# A helical minibinder on protein-L-isoaspartate O-methyltransferase

The surface this binder covers, on a bacterial protein-L-isoaspartate O-methyltransferase, is made mostly of loops, with a little strand and one edge of the N-terminal helix. Aromatic and aliphatic side chains lie there among acidic and polar ones. The binder, 72 residues long, lays two helices across it.

Target sequence: MSRLVNNLIKDGYLRTDRIIDAFSEISRIEFVPKEFELQAEADVALPIGYGQTISQPLTVALMFELLDPQEDQKILDVGSGSGWTTALLSYIVGEKGKVIAIERKEELKKIGERNVDKFKYVKNNRARFFSGDGSLGFPQEAPFDRILVSAETENIPEELKKQLKIGGKMVLPAGNSIWYLEKKNETEFIKEEYGGFSFVPLVINQ

Starting binder: MTLLENIKLMVQLYEMAKKYYEEAKKDPETTEEDLKFYERYLPNLKAQIENNVRRERRRQRAERRRRGRRRR

All the structures and binding outcomes here are computed, and none has been measured. Each mutant is made from the current lead, the best design up to that point, and is compared with it. Mutations are always in the binder.

## N6G

N6G greatly reduces predicted binding. In the starting design, Asn6 on the binder's first helix lies against target Asp43 and hydrogen-bonds to its backbone. Glycine has no side chain to do either, and makes no lasting contact. It also favors helices poorly, so the cost may combine a lost anchor with a less stable helix.

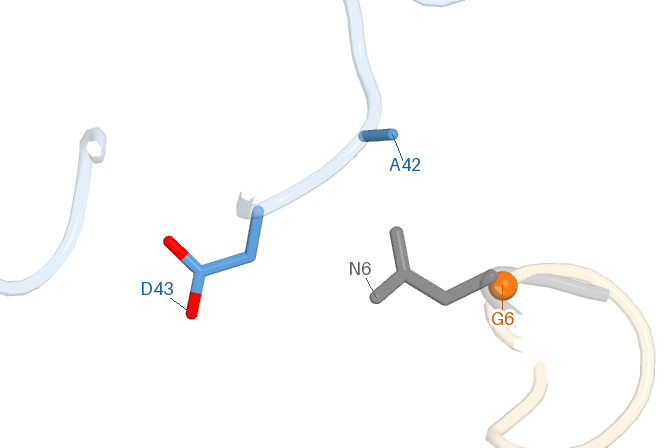
N6G beside target Ala42 and Asp43, with the old side chain in gray, the new one in orange and the target's residues in blue. Each close-up shows one of several predicted models, with close polar atoms joined by dashes; the description keeps to bonds found in a majority of the models.

## M10A

The M10A mutant is expected to be a much weaker binder. Met10, a turn further along the first helix, rests on target Val44, which alanine can only graze. Elsewhere, binder Leu45 picks up contact with Val44 and binder Gln48 bonds to the backbone of target Asp43, but these do not compensate. The long nonpolar side chain probably matters for covering the valine.

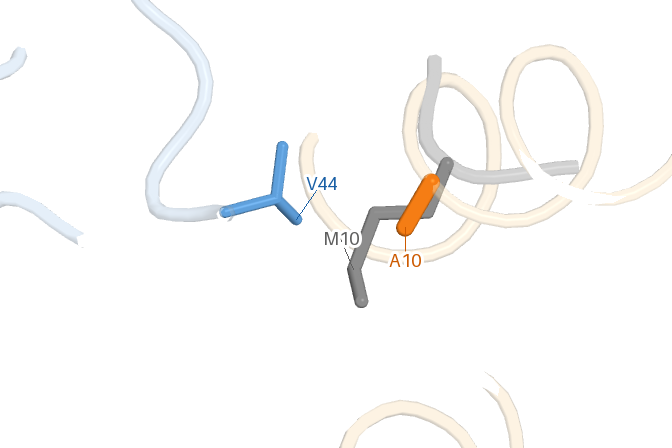
M10A with target Val44.

## E5F

With E5F, predicted binding is reduced. Glu5, near the start of the first helix, forms a salt bridge with target Arg3. Phenylalanine has no charge to offer and hardly meets the arginine. Binder Met1 also loses its hold on target Glu41 and Ala42, suggesting that the salt bridge helps seat this end of the helix.

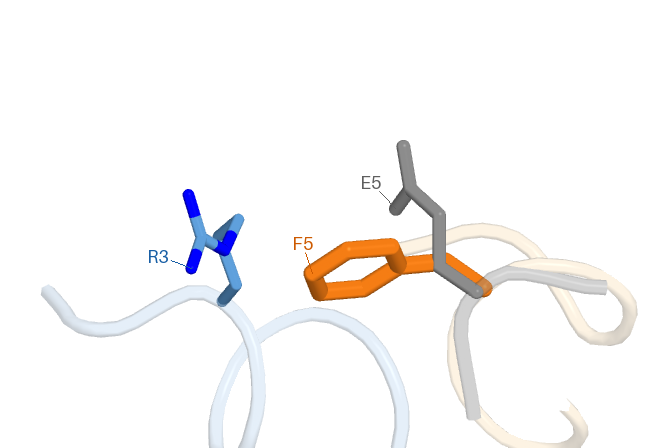
E5F with target Arg3.

## M1Y, L9Q, L13F and Y41F

Together, M1Y, L9Q, L13F and Y41F sharply reduce predicted binding. The mutant cannot be placed on the target with confidence, so we can only read what the old residues do. Binder Met1 touches target Glu41 and Ala42, and its backbone bonds to target Asn7. Leu9 covers target Ala42, while Leu13 sits among target Phe36, Gln39, Val44 and Leu46. Tyr41, on the second helix, lies against target Pro47 and Thr53 and bonds to the backbone of Ala45.

Added bulk at 1 or 13, polarity at 9 or the missing hydroxyl at 41 could each be responsible; this mutant cannot separate them.

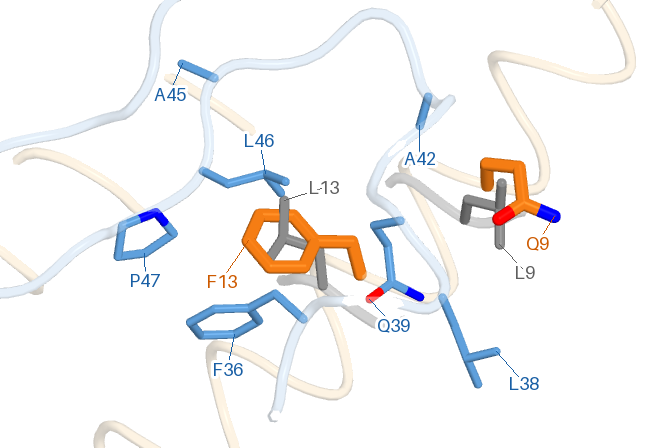
L13F and L9Q with target Phe36, Leu38, Gln39, Ala42, Ala45, Leu46 and Pro47.

## Q12T

Q12T leaves predicted binding essentially unchanged. Binder Gln12 hydrogen-bonds to target Gln39, and the shorter threonine only brushes it. That bond appears dispensable, perhaps because water can serve both glutamines about as well as they serve each other.

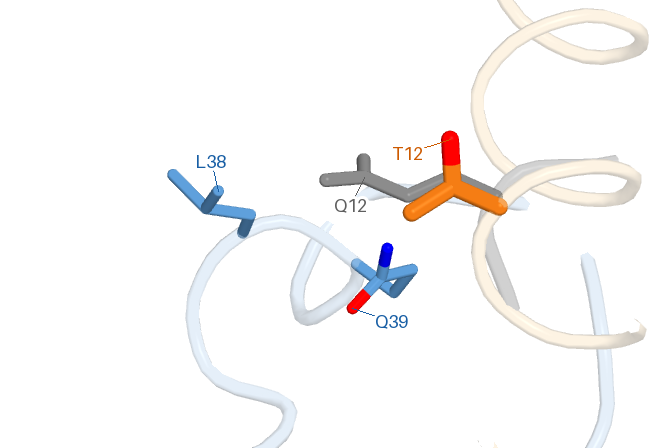
Q12T with target Leu38 and Gln39.

## M16N

Predicted binding is about the same with M16N. Met16, on the first helix, leans on target Phe36, whereas asparagine makes only glancing contact with target Glu35, Phe36 and Gln39. Unlike Met10, this methionine seems to add little, possibly because binder Leu13 and Tyr20 also cover the ring in the starting design.

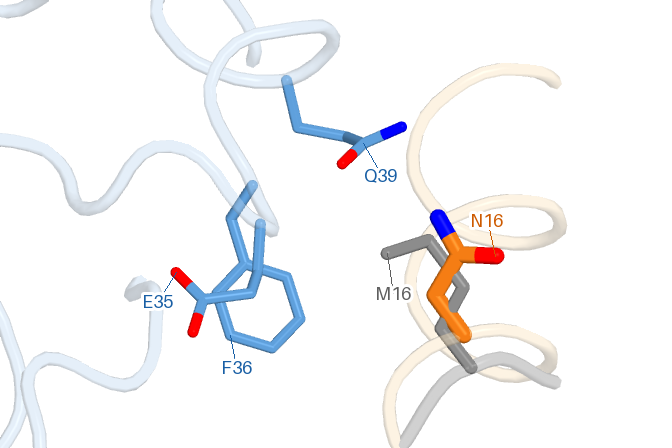
M16N with target Glu35, Phe36 and Gln39.

## K8I

K8I improves predicted binding. Neither lysine nor isoleucine at this first-helix position makes a stable contact with the target, so the interface does not explain the gain. An effect on the binder's own packing is possible, but that is a guess. The mutant replaces the starting design as the current lead.

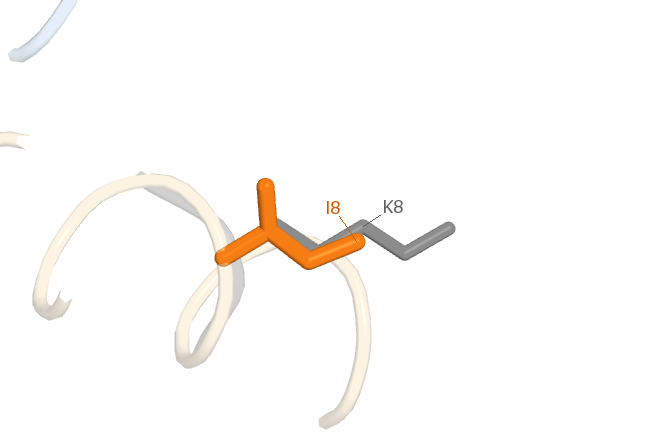
K8I, with no target residue near enough to be drawn.

## N51Y

For N51Y, predicted binding is little changed. Asn51, on the binder's second helix, has no regular partner on the target. Tyrosine reaches just far enough to graze target Val200, apparently burying too little surface to matter. The current lead keeps its asparagine.

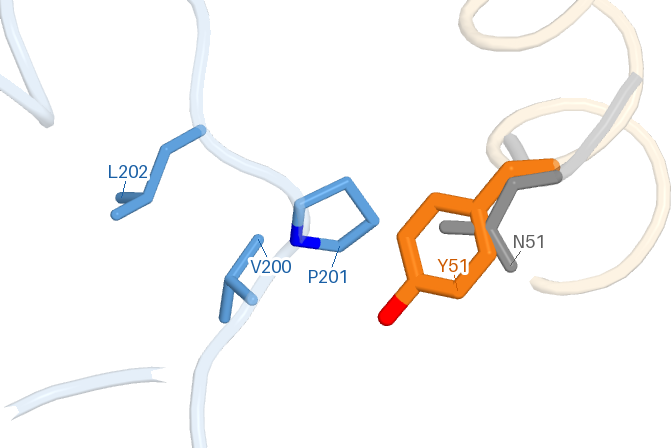
N51Y with target Val200, Pro201 and Leu202.

## N6Q

The N6Q mutant is expected to bind about as well as the current lead. Glutamine keeps the hydrogen bond that Asn6 makes to the backbone of target Asp43, and also lies against that residue. Binder Met16 gains a contact with target Glu35. Set beside glycine, this suggests that the amide is what counts and that an extra methylene is tolerated. Asn6 stays.

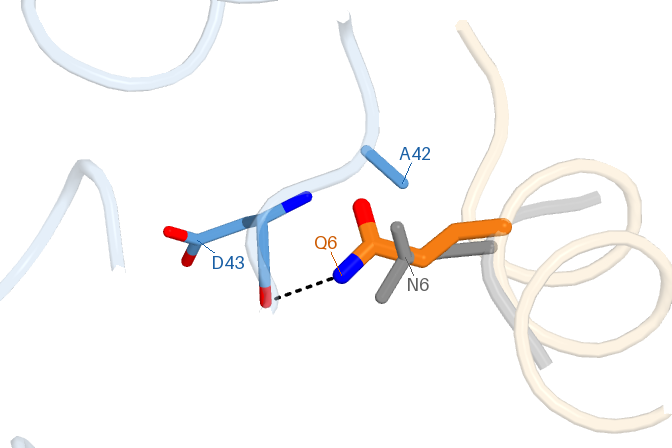
N6Q with target Ala42 and Asp43.

## Y41V

Y41V causes a large drop in predicted binding. No reliable placement of the mutant emerges. In the current lead, binder Tyr41 combines a broad ring against target Pro47 and Thr53 with a hydrogen bond to the backbone of target Ala45. Valine is nonpolar but short and has no hydroxyl, so it presumably supplies neither the coverage nor the bond.

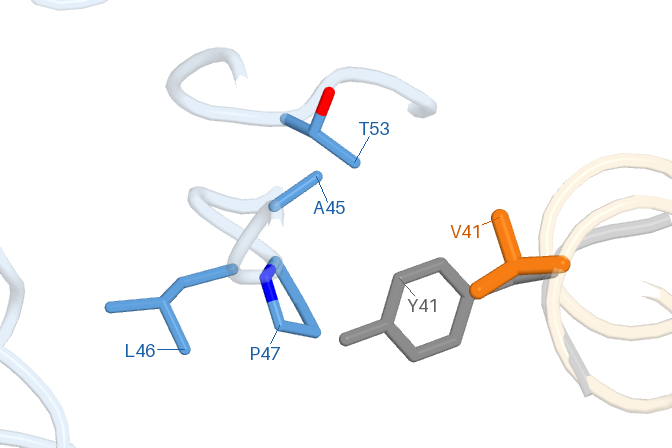
Y41V, with the mutant laid onto the earlier design's pose, beside target Ala45, Leu46, Pro47 and Thr53.

## Q48Y

A much weaker binder is expected from Q48Y. Gln48, on the second helix, only skims target Asp43, Val44 and Gln56. Tyrosine engages them properly, bonding to the Asp43 backbone and to Gln56 and pressing against Val44 and target Phe199. Meanwhile binder Met1 loses contact with target Ala42.

The local contacts look richer and do not account for the result. The ring may be accommodated at the expense of the fit elsewhere, which is a reason not to judge a mutation by its new contacts alone.

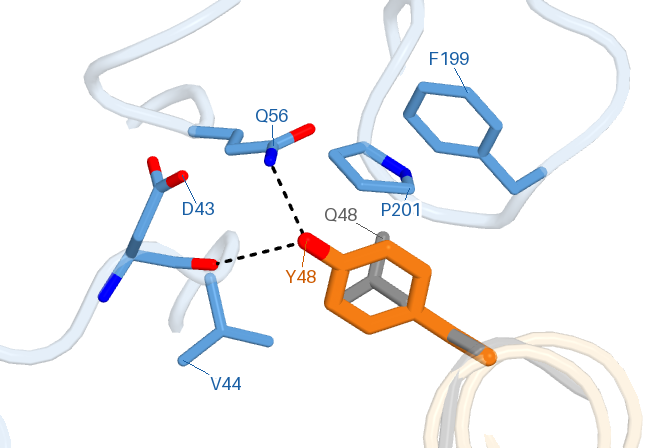
Q48Y with target Asp43, Val44, Gln56, Phe199 and Pro201.

## L9A, L13M, E33Q and R58K

Combining L9A, L13M, E33Q and R58K reduces predicted binding severely. The binder adopts a different pose. Where Leu9 covers target Ala42, alanine just grazes target Leu38. Met13 keeps target Phe36 and Gln39 and adds Leu38, but gives up Val44 and Leu46. On the second helix, Glu33's salt bridge to target Lys105 is gone, and the neutral glutamine lies against target Glu152. Position 58 has no lasting contact either way.

Losing nonpolar packing and a charge pair together could plausibly let the binder slip, but no single mutation can be blamed.

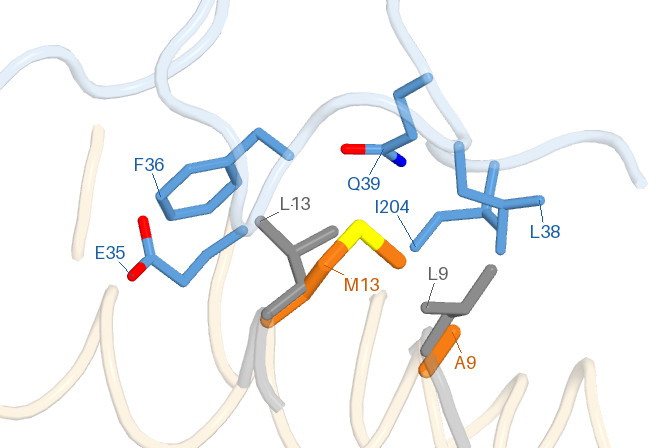
L13M and L9A, with the old binder laid onto the new pose, beside target Glu35, Phe36, Leu38, Gln39 and Ile204.

## N6T

Predicted binding is reduced by N6T. Threonine scarcely touches target Asp43 and loses Asn6's hydrogen bond to its backbone; a new contact between binder Met16 and target Glu35 does not make up for it. The substitutions at this position now agree: glutamine keeps the bond and is tolerated, while threonine and glycine lose it and fare worse. Being polar is apparently not enough without the reach.

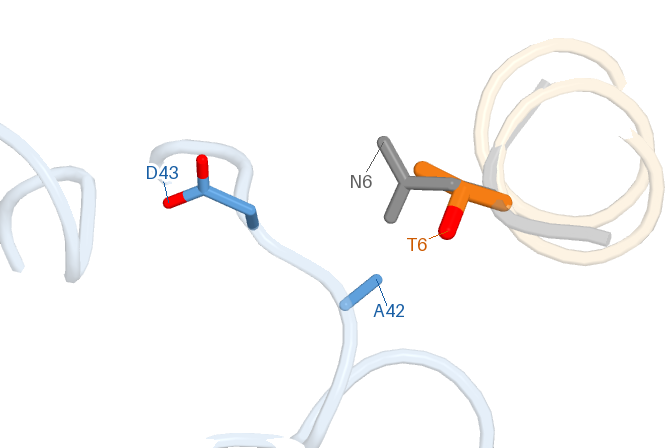
N6T with target Ala42 and Asp43.

## A17V

The A17V mutant is expected to be a stronger binder. Ala17, on the first helix, makes no consistent contact with the target, but valine's extra methyl groups bring it against target Phe36. The likely benefit is that a small gap beside the aromatic ring is filled with nonpolar surface. This mutant, carrying K8I and A17V, becomes the current lead.

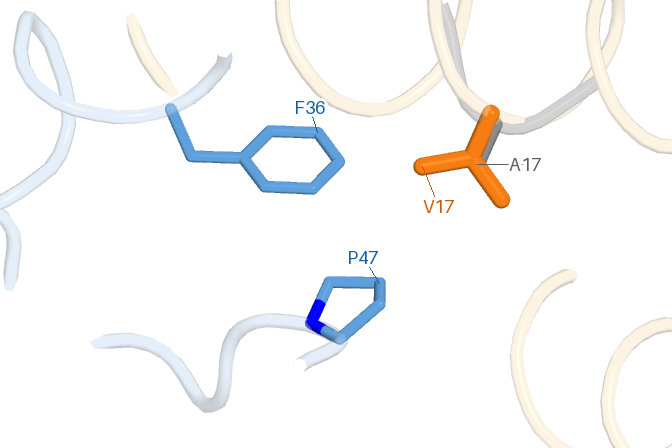
A17V with target Phe36 and Pro47.

## L13V, M16R, D27N and N51Y

With L13V, M16R, D27N and N51Y together, predicted binding is improved. The smaller Val13 retains target Phe36, Gln39 and Leu46 but no longer reaches Val44. Arg16 lies on Phe36, as methionine does, and adds a hydrogen bond to the backbone of target Glu35. Tyr51 now rests on target Val200, while loop position 27 has no steady contact before or after. Elsewhere, binder Leu9 and Gln12 engage target Gln39, and binder Val17 reaches target Pro47.

The first helix may be settling more snugly, and arginine suits a site with both a ring and a backbone carbonyl on offer. Still, the credit belongs to the set: only N51Y has been tried alone, and it made no clear difference in an earlier lead. All four mutations pass into the current lead.

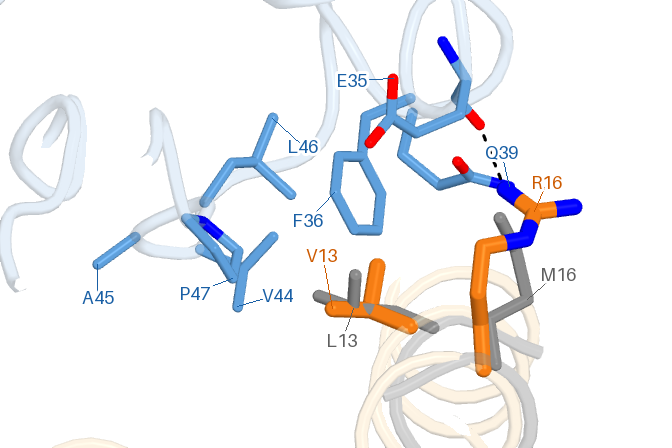
L13V and M16R with target Glu35, Phe36, Gln39, Val44, Ala45, Leu46 and Pro47.

## Y41D

Y41D lowers predicted binding by a wide margin. Aspartate loses the tyrosine's bond to the backbone of target Ala45 and makes only slight contact with target Pro47 and Thr53. Binder Met1 also comes away from target Arg3 and Glu41. A carboxylate is a poor partner for a proline ring, but since valine also fares badly, the shared problem is probably the loss of tyrosine's ring and hydrogen bond.

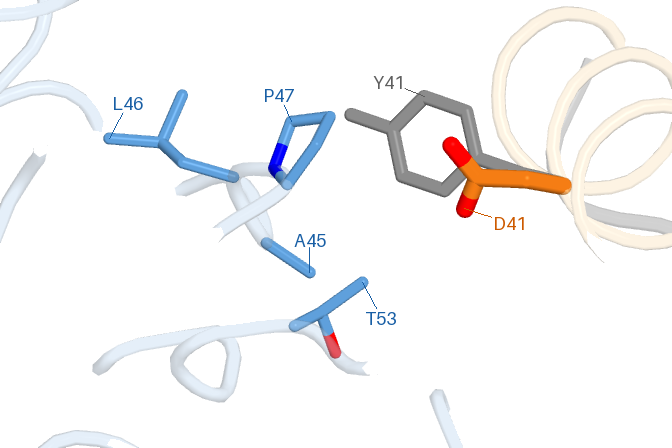
Y41D with target Ala45, Leu46, Pro47 and Thr53.

## R40K

R40K makes no appreciable difference to predicted binding. Arg40, on the second helix, lies against the target's C-terminal Gln206 and hydrogen-bonds to it. Lysine forms a salt bridge with target Glu152 instead. One polar interaction seems to be traded for another of similar worth, and the current lead keeps Arg40.

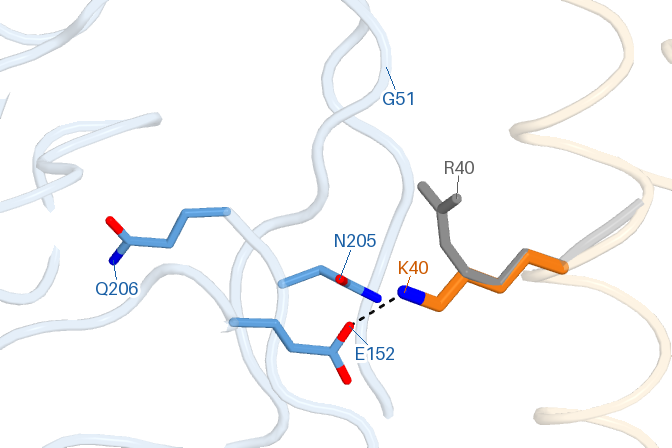
R40K with target Gly51, Glu152, Asn205 and Gln206.

## E5Q, R16D, V17Y and R40T

The mutant with E5Q, R16D, V17Y and R40T is expected to be a far weaker binder. Gln5 loses the salt bridge and hardly touches target Arg3. Asp16 gives up target Glu35 and Phe36, and Thr40 gives up target Gln206. Tyr17 keeps contact with Phe36 and target Pro47 and adds a hydrogen bond to Glu35. Other contacts go too: binder Met1 with target Arg3, Val13 with target Leu46, and Tyr51 with target Val200.

The lost salt bridge echoes E5F. Aspartate near Glu35 may also be repelled, and tyrosine may be too large for the space valine fills, but these effects cannot be disentangled. The current lead stands.

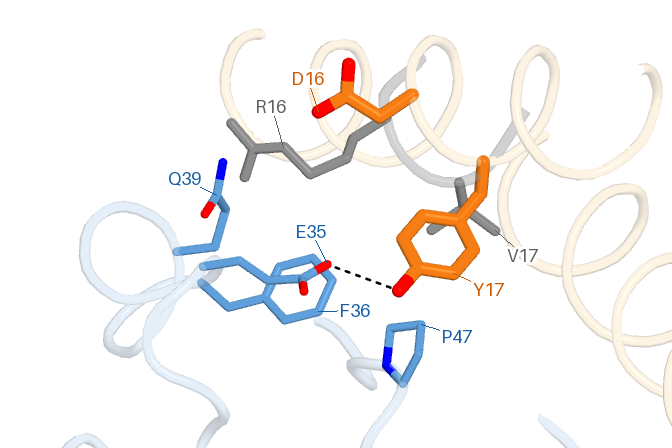
V17Y and R16D with target Glu35, Phe36, Gln39 and Pro47.

## The final design

The best design overall carries K8I, L13V, M16R, A17V, D27N and N51Y. It is expected to be a much stronger binder than the starting design, and its interface is predicted with confidence.

Final binder: MTLLENIILMVQVYERVKKYYEEAKKNPETTEEDLKFYERYLPNLKAQIEYNVRRERRRQRAERRRRGRRRR

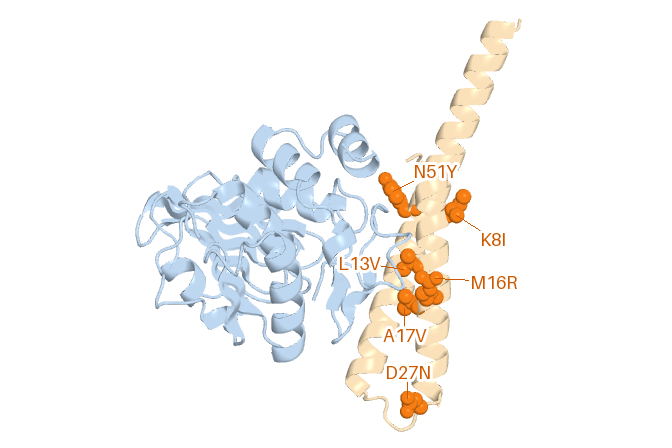
The whole final complex, with the target in pale blue, the binder in pale orange and the side chains that differ from the start as orange spheres.

## What this target wants from a binder

The predictions favor nonpolar cover over target Phe36, Val44, Leu46 and Pro47, pinned by hydrogen bonds to the neighboring backbone. The clearest requirements are tyrosine at binder position 41, for target Pro47, Thr53 and the Ala45 backbone; a long nonpolar side chain at 10, for target Val44; and asparagine or glutamine at 6, for the target's Asp43 backbone. They also favor glutamate at 5, opposite target Arg3, and valine over alanine at 17, against Phe36.

Val13, Arg16 and Tyr51 are supported as part of a set, and Ile8 helps for reasons the contacts do not reveal. Binder Met1, Leu9, Glu33 and Phe37 all touch the target in the final model and are sensible to keep, though none is tested alone. There is some latitude at 12, 16, 40 and 51, where the single substitutions tried leave predicted binding about the same.

The predictions argue against shortening the side chains at 6, 10 or 41, removing the charge at 5, or putting tyrosine at 48, however attractive its local contacts look.